Nanobody substitutions against an SRPBCC domain protein

The target, an SRPBCC domain-containing protein from Geobacteraceae: MAELTTEITLDAPVERIWQLLTDFGLYPEWNPLFTKATGPVNPGERFDLVVKLPGMDPFPIKPVLQEAEPKSRLSWQSSMISSVVLSWTFCYELHCLSSERLRITQRSLFKGLLSPLFTFAMKKPVTDGMNSLNDALKRWGEKGNVSCMKC

The starting nanobody: EVQLVESGGRLVRTGGSLRLSCAASGFTDDDYVIGWFRQAPGKEREVVAAILRSADLTTHASFVKGRFTISRDNAKNTVYLQMNSLKPEDTAVYYCAAIDFLGGGGRPGPTYWGQGTQVTVSS

This is the structural model for those sequences.
């Protein structure tokens, strides 16, 4: 089992960031790691996701949404062959610091027999992709490029 | 196109040893994981051991700890499973697979399977 974690602090209200993360239809416009997402944002349901890791071709996966706790956690899991062989759980965790500032933690958790091999091969591309997502969250979340909370 | 051919399965006695071979062809990269899986009658296919070709990094299932060893020949596109201290519960069809991590998720990834080789361990 291996875990990759990134963290960033944003000058944005949690409501705006939550809307950005849960509006799957907008992912192609801002999200460099998950370039397309289609399907319901409902725990237990499967959706379509396209992953783009730096230096690699985009590839599709069909994860199951695990958690969608409003303004707090959004997570999903996908597997290769089975969860005993290899699974990837991805999570956004949102921690309010104030009304206009939050900390976002991203976690990638790899489990299964192949996880040491996957982590060895993929640690850098996955970490770089997660950091690219952090940069996009800062650009799109802080300066009003998202209209989710405004009238 | 990736192709995998297993060989070496046969009848052996309890406590015996056997080496399985997986001849692989059609690779253009070294990034595949090559794994050995097994399936006993009436049971689900289970992973036994795997090797990352590019780094000779290996992993083994706990139920074969210290008894089975996966390895490869750098000059040949061949992966081996050395099986020692064989037990009757090791009786199964053994499959070689080439696993592409990028194909995961909720649909079958681009996993290539061999035809399998029968290992039978007698009492």
């Amino acid at each position: 089992m291996a875990e990759l974690t990134t963290e960033i602090t944003l000058d944005a209200p949690v409501e705006r960031i939550w809307q950005l993360l849960t509006d799957f239809g907008l992912y192609p416009e801002w999200n460099p790691l998950f370039t397309k997402a289609t399907g319901p944002v409902n725990p237990g349901e499967r959706f379509d996701l396209v992953v783009k890791l730096p230096g690699m071709d985009p590839f599709p996966i069909k994860p199951v949404l695990q958690e969608a706790e409003p303004k707090s956690r959004l997570s999903w899991q996908s597997s290769m062959i089975s969860s005993v062989v290899l699974s990837w759980t991805f999570c956004y965790e949102l921690h309010c610091l104030s009304s206009e500032r939050l900390r976002i933690t991203q976690r990638s958790l790899f489990k299964g027999l192949l996880s040491p091999l996957f982590t060895f091969a993929m640690k850098k591309p996955v970490t770089d992709g997660m950091n690219s997502l952090n940069d996009a969250l800062k650009r799109w979340g802080e300066k009003g490029n998202v209209s989710c909370m405004k009238c | 196109e990736v192709q995998l051919v297993e060989s070496g399965g046969r009848l052996v006695r309890t406590g015996g040893s056997l080496r399985l071979s997986c001849a692989a062809s059609g690779f253009t990269d070294d990034d595949y994981v090559i794994g050995w899986f097994r399936q006993a009658p009436g049971k689900e296919r289970e992973v036994v051991a795997a090797i990352l070709r590019s780094a000779d990094l290996t992993t083994h299932a706990s139920f074969v700890k210290g008894r089975f060893t996966i390895s490869r020949d750098n000059a040949k596109n061949t992966v081996y499973l050395q099986m020692n201290s064989l037990k009757p519960e090791d009786t199964a069809v053994y499959y070689c697979a080439a696993i592409d991590f990028l194909g995961g998720g909720g649909r079958p990834g681009p996993t290539y399977w061999g035809q399998g080789t029968q290992v039978t361990v007698s009492s």

The site on the target is mostly hydrophobic. It includes a helix bearing Leu114, Leu117, Phe118, Phe120, Ala121 and Met122, the strand residues Phe59, Pro60 and Ile61, and loop residues such as Met56, Asp57, Met80, Ile81, Val85 and Leu113. The nanobody meets it with its three binding loops, CDR1 to CDR3, and part of its framework. Numbering runs sequentially along each chain and follows no antibody scheme.

All structures here are computer models, and every effect on binding is predicted from them rather than measured. Each trial alters the best design so far, called the reference, and is compared with it.

What happens with tyrosine in place of Leu102, in the nanobody's CDR3? The variant is a poorer predicted binder, so the starting design remains the reference. Leucine lies against the target's Met56 and Met122, while the tyrosine variant cannot be placed reliably. A rigid ring with a polar tip may fit less easily beside these methionines.

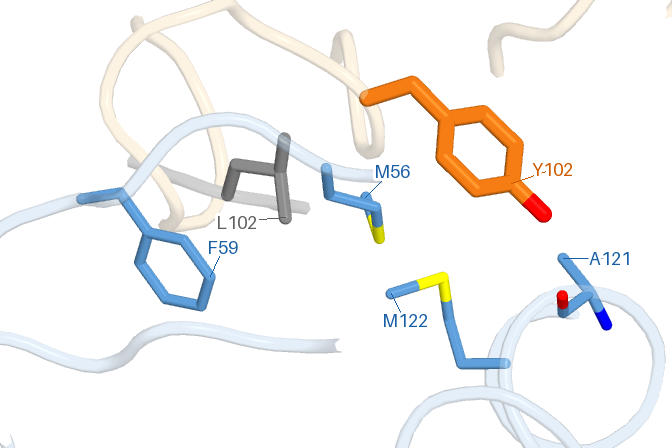
Tyrosine (orange) in place of Leu102 (gray), overlaid on the earlier design's pose, with the target's Met56, Phe59, Ala121 and Met122 in blue. Only one of the repeated predictions is pictured each time, with dashes for its possible hydrogen bonds; the description keeps to bonds found in a majority of the models.

How does CDR3 respond to proline in place of Gly103 and leucine in place of Gly109? The pair gives a better predicted binder, which becomes the reference. Neither glycine has a consistent partner, whereas Pro103 meets the target's Met56 and Phe59, and Leu109 meets its Met80 and Ile81. The nanobody's Leu52 also gains contact with target Ala121. Covering more nonpolar surface probably helps, though the two contributions cannot be separated.

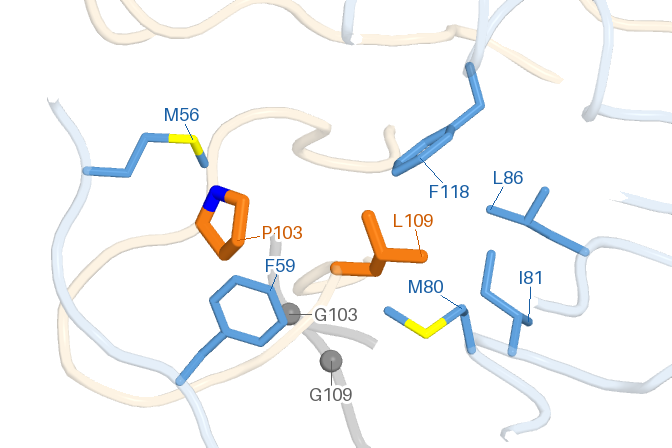
Proline in place of Gly103 and leucine in place of Gly109, with the old binder overlaid on the new pose, near target Met56, Phe59, Met80 and Ile81.

What about valine in place of Ala50 in CDR2, with arginine in place of Phe101 in CDR3? This is a far poorer predicted binder, and neither substitution is kept. In the reference, Ala50 grazes the target's Leu114 and Leu117, and Phe101 rests on both of these and on target Phe118. The variant has no dependable bound model. A charge among such oily residues is likely costly, but crowding by valine could also contribute.

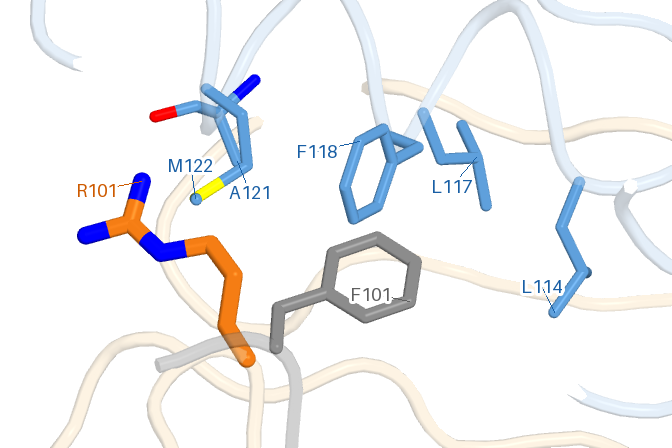
Arginine in place of Phe101, overlaid on the earlier design's pose, near target Leu114, Leu117 and Phe118.

What does tryptophan in place of Thr59 do in CDR2? It makes a much poorer predicted binder and is dropped. Threonine hydrogen-bonds to the backbone of the target's Leu113 and sits against that residue and target Leu117. With tryptophan, the position of the nanobody becomes uncertain. The large ring lacks threonine's hydroxyl and may not fit so near the target's backbone.

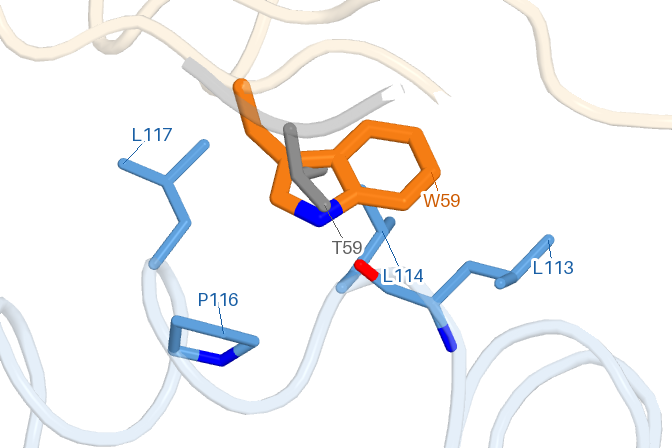
Tryptophan in place of Thr59, beside target Leu113, Leu114, Pro116 and Leu117.

How does glutamate in place of Pro108, in CDR3, fare? The result is a poorer predicted binder, and proline stays. Proline touches Phe59 and Ile61 on the target's strand, while glutamate keeps only Ile61. A new contact between nanobody Val33 and target Leu114 apparently does not make up for this. Losing the aromatic partner may matter, as may losing proline's restraint on the loop.

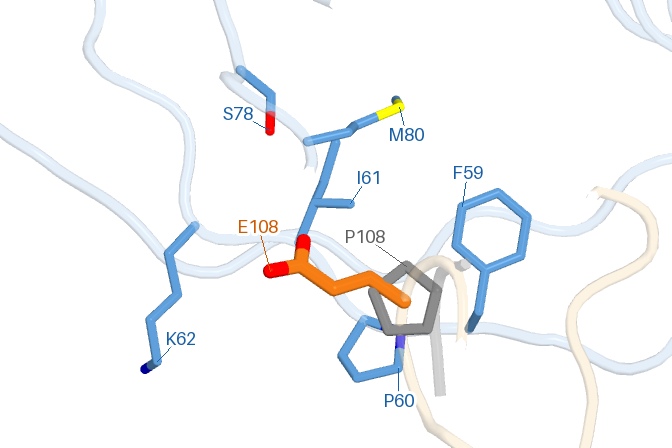
Glutamate in place of Pro108, near target Phe59, Pro60, Ile61 and Met80.

What follows from leucine in place of Phe101 in CDR3? This variant is a better predicted binder and takes over as the reference. Phenylalanine contacts the target's Leu114, Leu117 and Phe118, and leucine retains only Phe118. Elsewhere, however, nanobody Val33 now reaches target Leu114, and nanobody Leu109 reaches target Phe118. A smaller side chain that is still hydrophobic may let other residues settle closer to the helix.

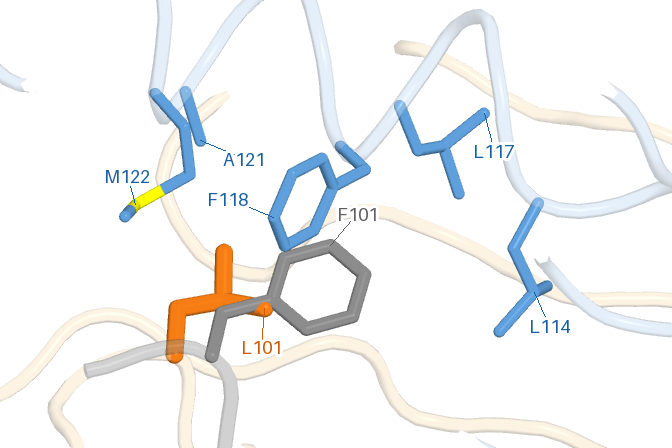
Leucine in place of Phe101, facing target Leu114, Leu117 and Phe118.

What if CDR2 has valine in place of Leu52 while CDR3 has glycine in place of Pro103? A far poorer predicted binder results, and the reference stands. Leu52 spans the target's Leu117, Phe120 and Ala121, and Pro103 covers its Met56 and Phe59. No convincing complex emerges once both are changed. Trimming nonpolar surface from two loops at once is a plausible cause, with neither substitution singled out.

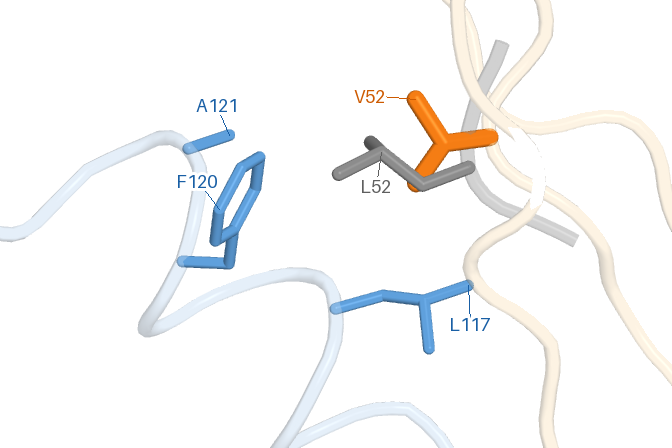
Valine in place of Leu52, beside target Leu117, Phe120 and Ala121.

How does methionine in place of Ile99, early in CDR3, compare? It yields a poorer predicted binder and is not carried forward. Isoleucine leans on the target's Ile81. Methionine keeps that partner and adds target Leu114, while nanobody Pro108 picks up target Ile61. These added contacts do not explain the result, although holding a more flexible side chain still may carry a cost.

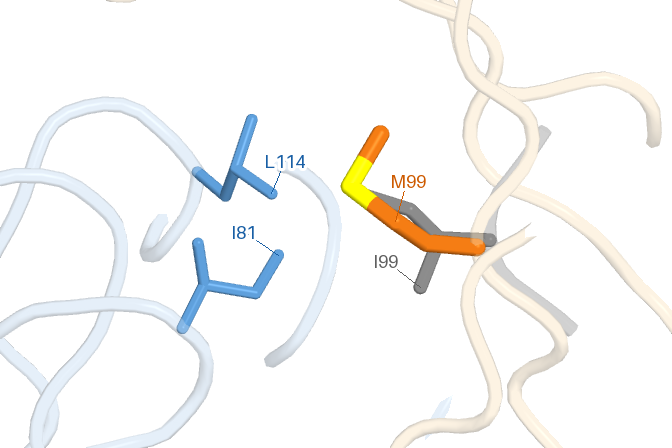
Methionine in place of Ile99, with target Ile81 and Leu114.

What comes of leucine in place of Thr58 in CDR2, together with tyrosine in place of Ile99? The nanobody becomes a much poorer predicted binder, so both are set aside. Thr58 only brushes the target's Leu117, and Ile99 rests on its Ile81. The variant is modelled too uncertainly to assign contacts. Tyrosine may be too bulky here, but the trial does not isolate it.

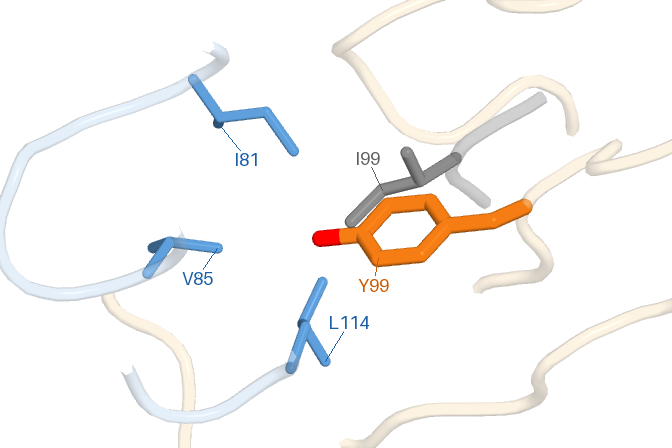
Tyrosine in place of Ile99, near target Ile81, Val85 and Leu114.

And valine in place of Pro108? That is a poorer predicted binder, leaving the reference unchanged. In the current reference, proline contacts the target's Phe59 and Met80, whereas valine contacts its Phe59 and Ile61. Since valine is uncharged and keeps the aromatic partner, its shortfall and glutamate's suggest a shared cause: proline's ring may hold CDR3 in a useful shape.

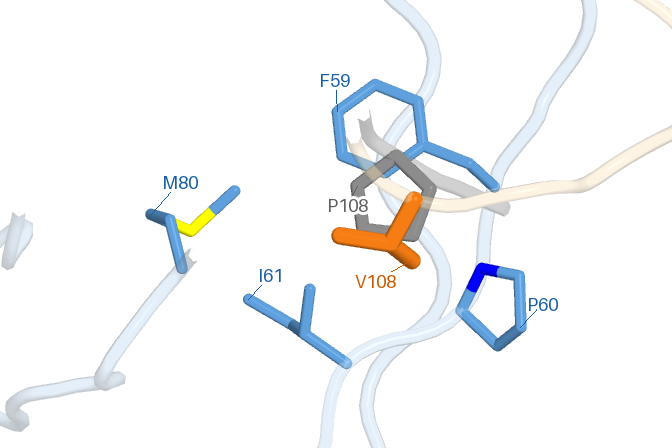
Valine in place of Pro108, beside target Phe59, Pro60, Ile61 and Met80.

What is the effect of proline in place of Ile99? The variant is a far poorer predicted binder, and isoleucine remains. Where the reference sets this side chain against the target's Ile81, the variant finds no well-defined placement. Proline restricts the backbone and removes its amide hydrogen, which could distort the base of CDR3.

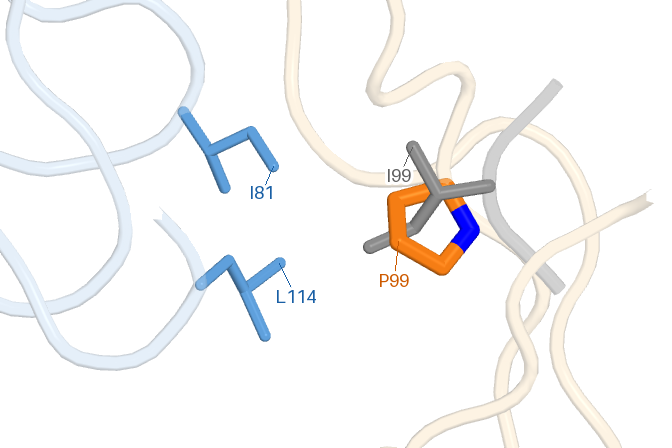
Proline in place of Ile99, overlaid on the earlier design's pose, with target Ile81 and Leu114.

How does CDR2 take aspartate in place of Ala50? It produces a much poorer predicted binder and is discarded. Alanine makes only glancing contact with the target's Leu114 and Leu117, yet the aspartate variant gives no trustworthy complex. The leucine side chains offer a carboxylate no polar partner, and space may be tight, which would also fit the earlier variant carrying valine here.

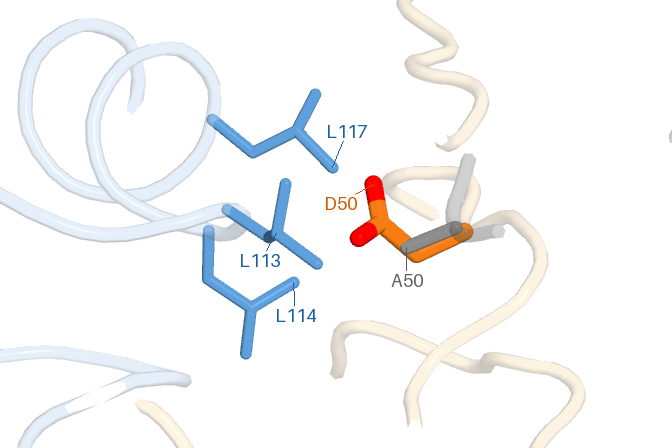
Aspartate in place of Ala50, near target Leu113, Leu114 and Leu117.

What do threonine in place of Ile99 and phenylalanine in place of Leu102 do together in CDR3? They make a far poorer predicted binder, and neither is retained. Threonine still touches the target's Ile81, and phenylalanine keeps leucine's contact with target Met56 while adding Met122. The losses lie elsewhere: nanobody Pro103 leaves target Met56 and Phe59, and framework Val47 leaves target Val85. Either substitution, or both, may shift how the nanobody sits.

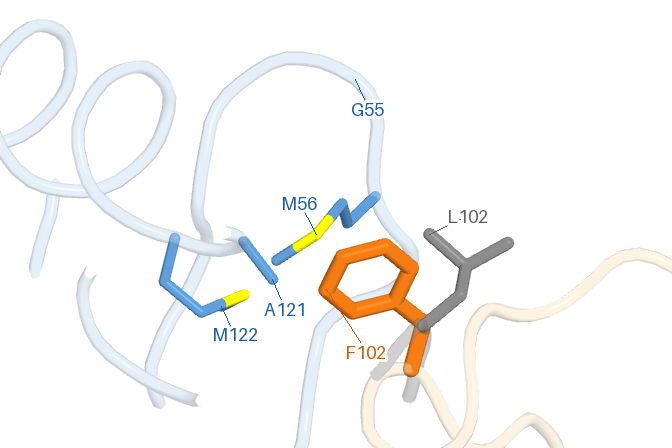
Phenylalanine in place of Leu102, among target Gly55, Met56, Ala121 and Met122.

What about serine in place of Gly104 in CDR3? The outcome is a better predicted binder, adopted as the reference. Glycine and serine alike just skim the target's Asp57, so the contacts do not account for the gain. Serine might make the loop less floppy while remaining comfortable in water.

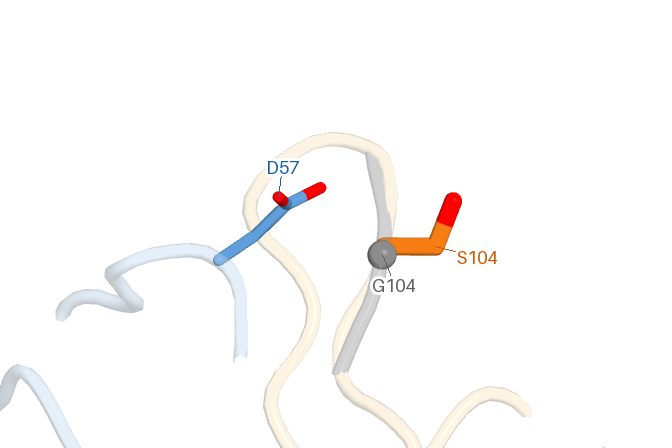
Serine in place of Gly104, next to target Asp57.

How does tyrosine in place of Leu52 fare in CDR2? It gives a poorer predicted binder, so leucine is kept. Both side chains contact the target's Leu117, Phe120 and Ala121, but with tyrosine the nanobody's Val33 loses target Leu114. The larger ring may hold the neighbouring CDR1 away from the helix.

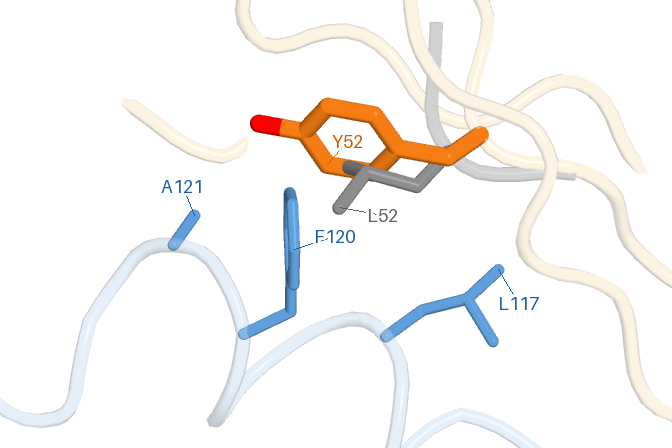
Tyrosine in place of Leu52, facing target Leu117, Phe120 and Ala121.

What happens when CDR3 carries tryptophan in place of Leu101 and valine in place of Gly106? This is a much poorer predicted binder, and the reference holds. Leucine touches only the target's Phe118, while tryptophan also reaches its Leu114, Leu117 and Ala121. Meanwhile nanobody Leu52 loses target Ala121, and valine lacks glycine's faint contact with target Pro60. Tryptophan may crowd its neighbours, or the loop may need glycine's freedom to turn; the trial cannot tell these apart.

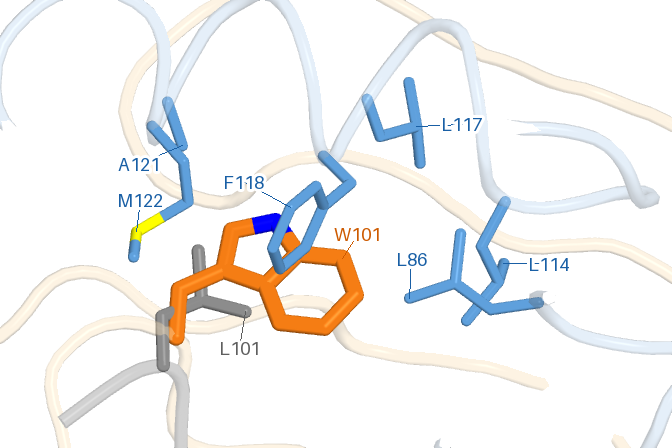
Tryptophan in place of Leu101, near target Leu114, Leu117, Phe118 and Ala121.

What does alanine in place of Thr59 do in CDR2? The variant is a poorer predicted binder, and threonine stays. Alanine still touches the target's Leu113, but loses the hydrogen bond to its backbone and the contact with target Leu117. Together with the larger drop for tryptophan, this suggests that both threonine's hydroxyl and its modest size suit the position.

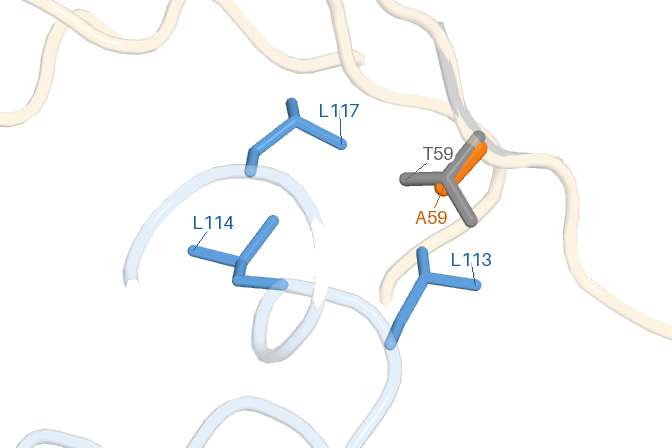
Alanine in place of Thr59, beside target Leu113, Leu114 and Leu117.

The best design overall has leucine in place of Phe101, proline in place of Gly103, serine in place of Gly104 and leucine in place of Gly109. It is a far better predicted binder than the start, and its interface is modelled with confidence.

Its sequence: EVQLVESGGRLVRTGGSLRLSCAASGFTDDDYVIGWFRQAPGKEREVVAAILRSADLTTHASFVKGRFTISRDNAKNTVYLQMNSLKPEDTAVYYCAAIDLLPSGGRPLPTYWGQGTQVTVSS

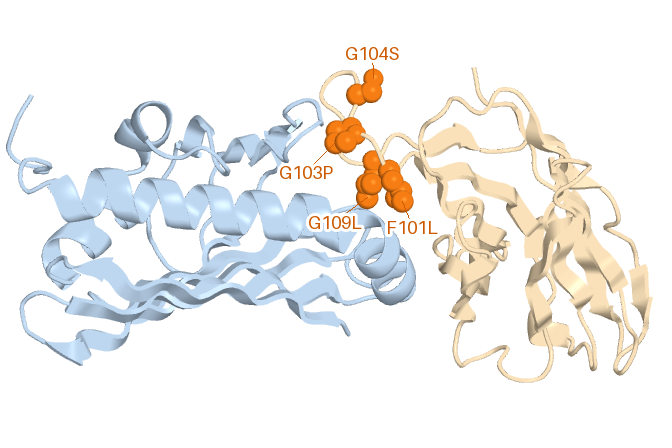
The whole final complex, with the target in pale blue, the nanobody in pale orange and the side chains that differ from the start as orange spheres.

Against this target, the predictions favor broad coverage by small and medium hydrophobic side chains. The nanobody's Val33, Leu52, Ala55 and Leu57 line the target's helix around Leu117 and Phe120, while framework Val47 covers target Val85 and Leu113. Nanobody position 59 does best with threonine, which is compact and can hydrogen-bond to the backbone of target Leu113.

In CDR3, they favor Ile99 against target Ile81, Leu101 against target Phe118, Leu102 against target Met56, and Leu109 across target Met80, Ile81 and Phe118. The nanobody's prolines at 103 and 108 both meet target Phe59 and may shape the loop, and serine is preferred to glycine at 104.

The predictions discourage charge at nanobody positions 50 and 108, and each replacement tried for Ile99. They also disfavor aromatic rings at nanobody positions 52, 59, 101 and 102, even where a ring touches more of the target. What they favor is a side chain that fills its own space while letting its neighbours keep their contacts.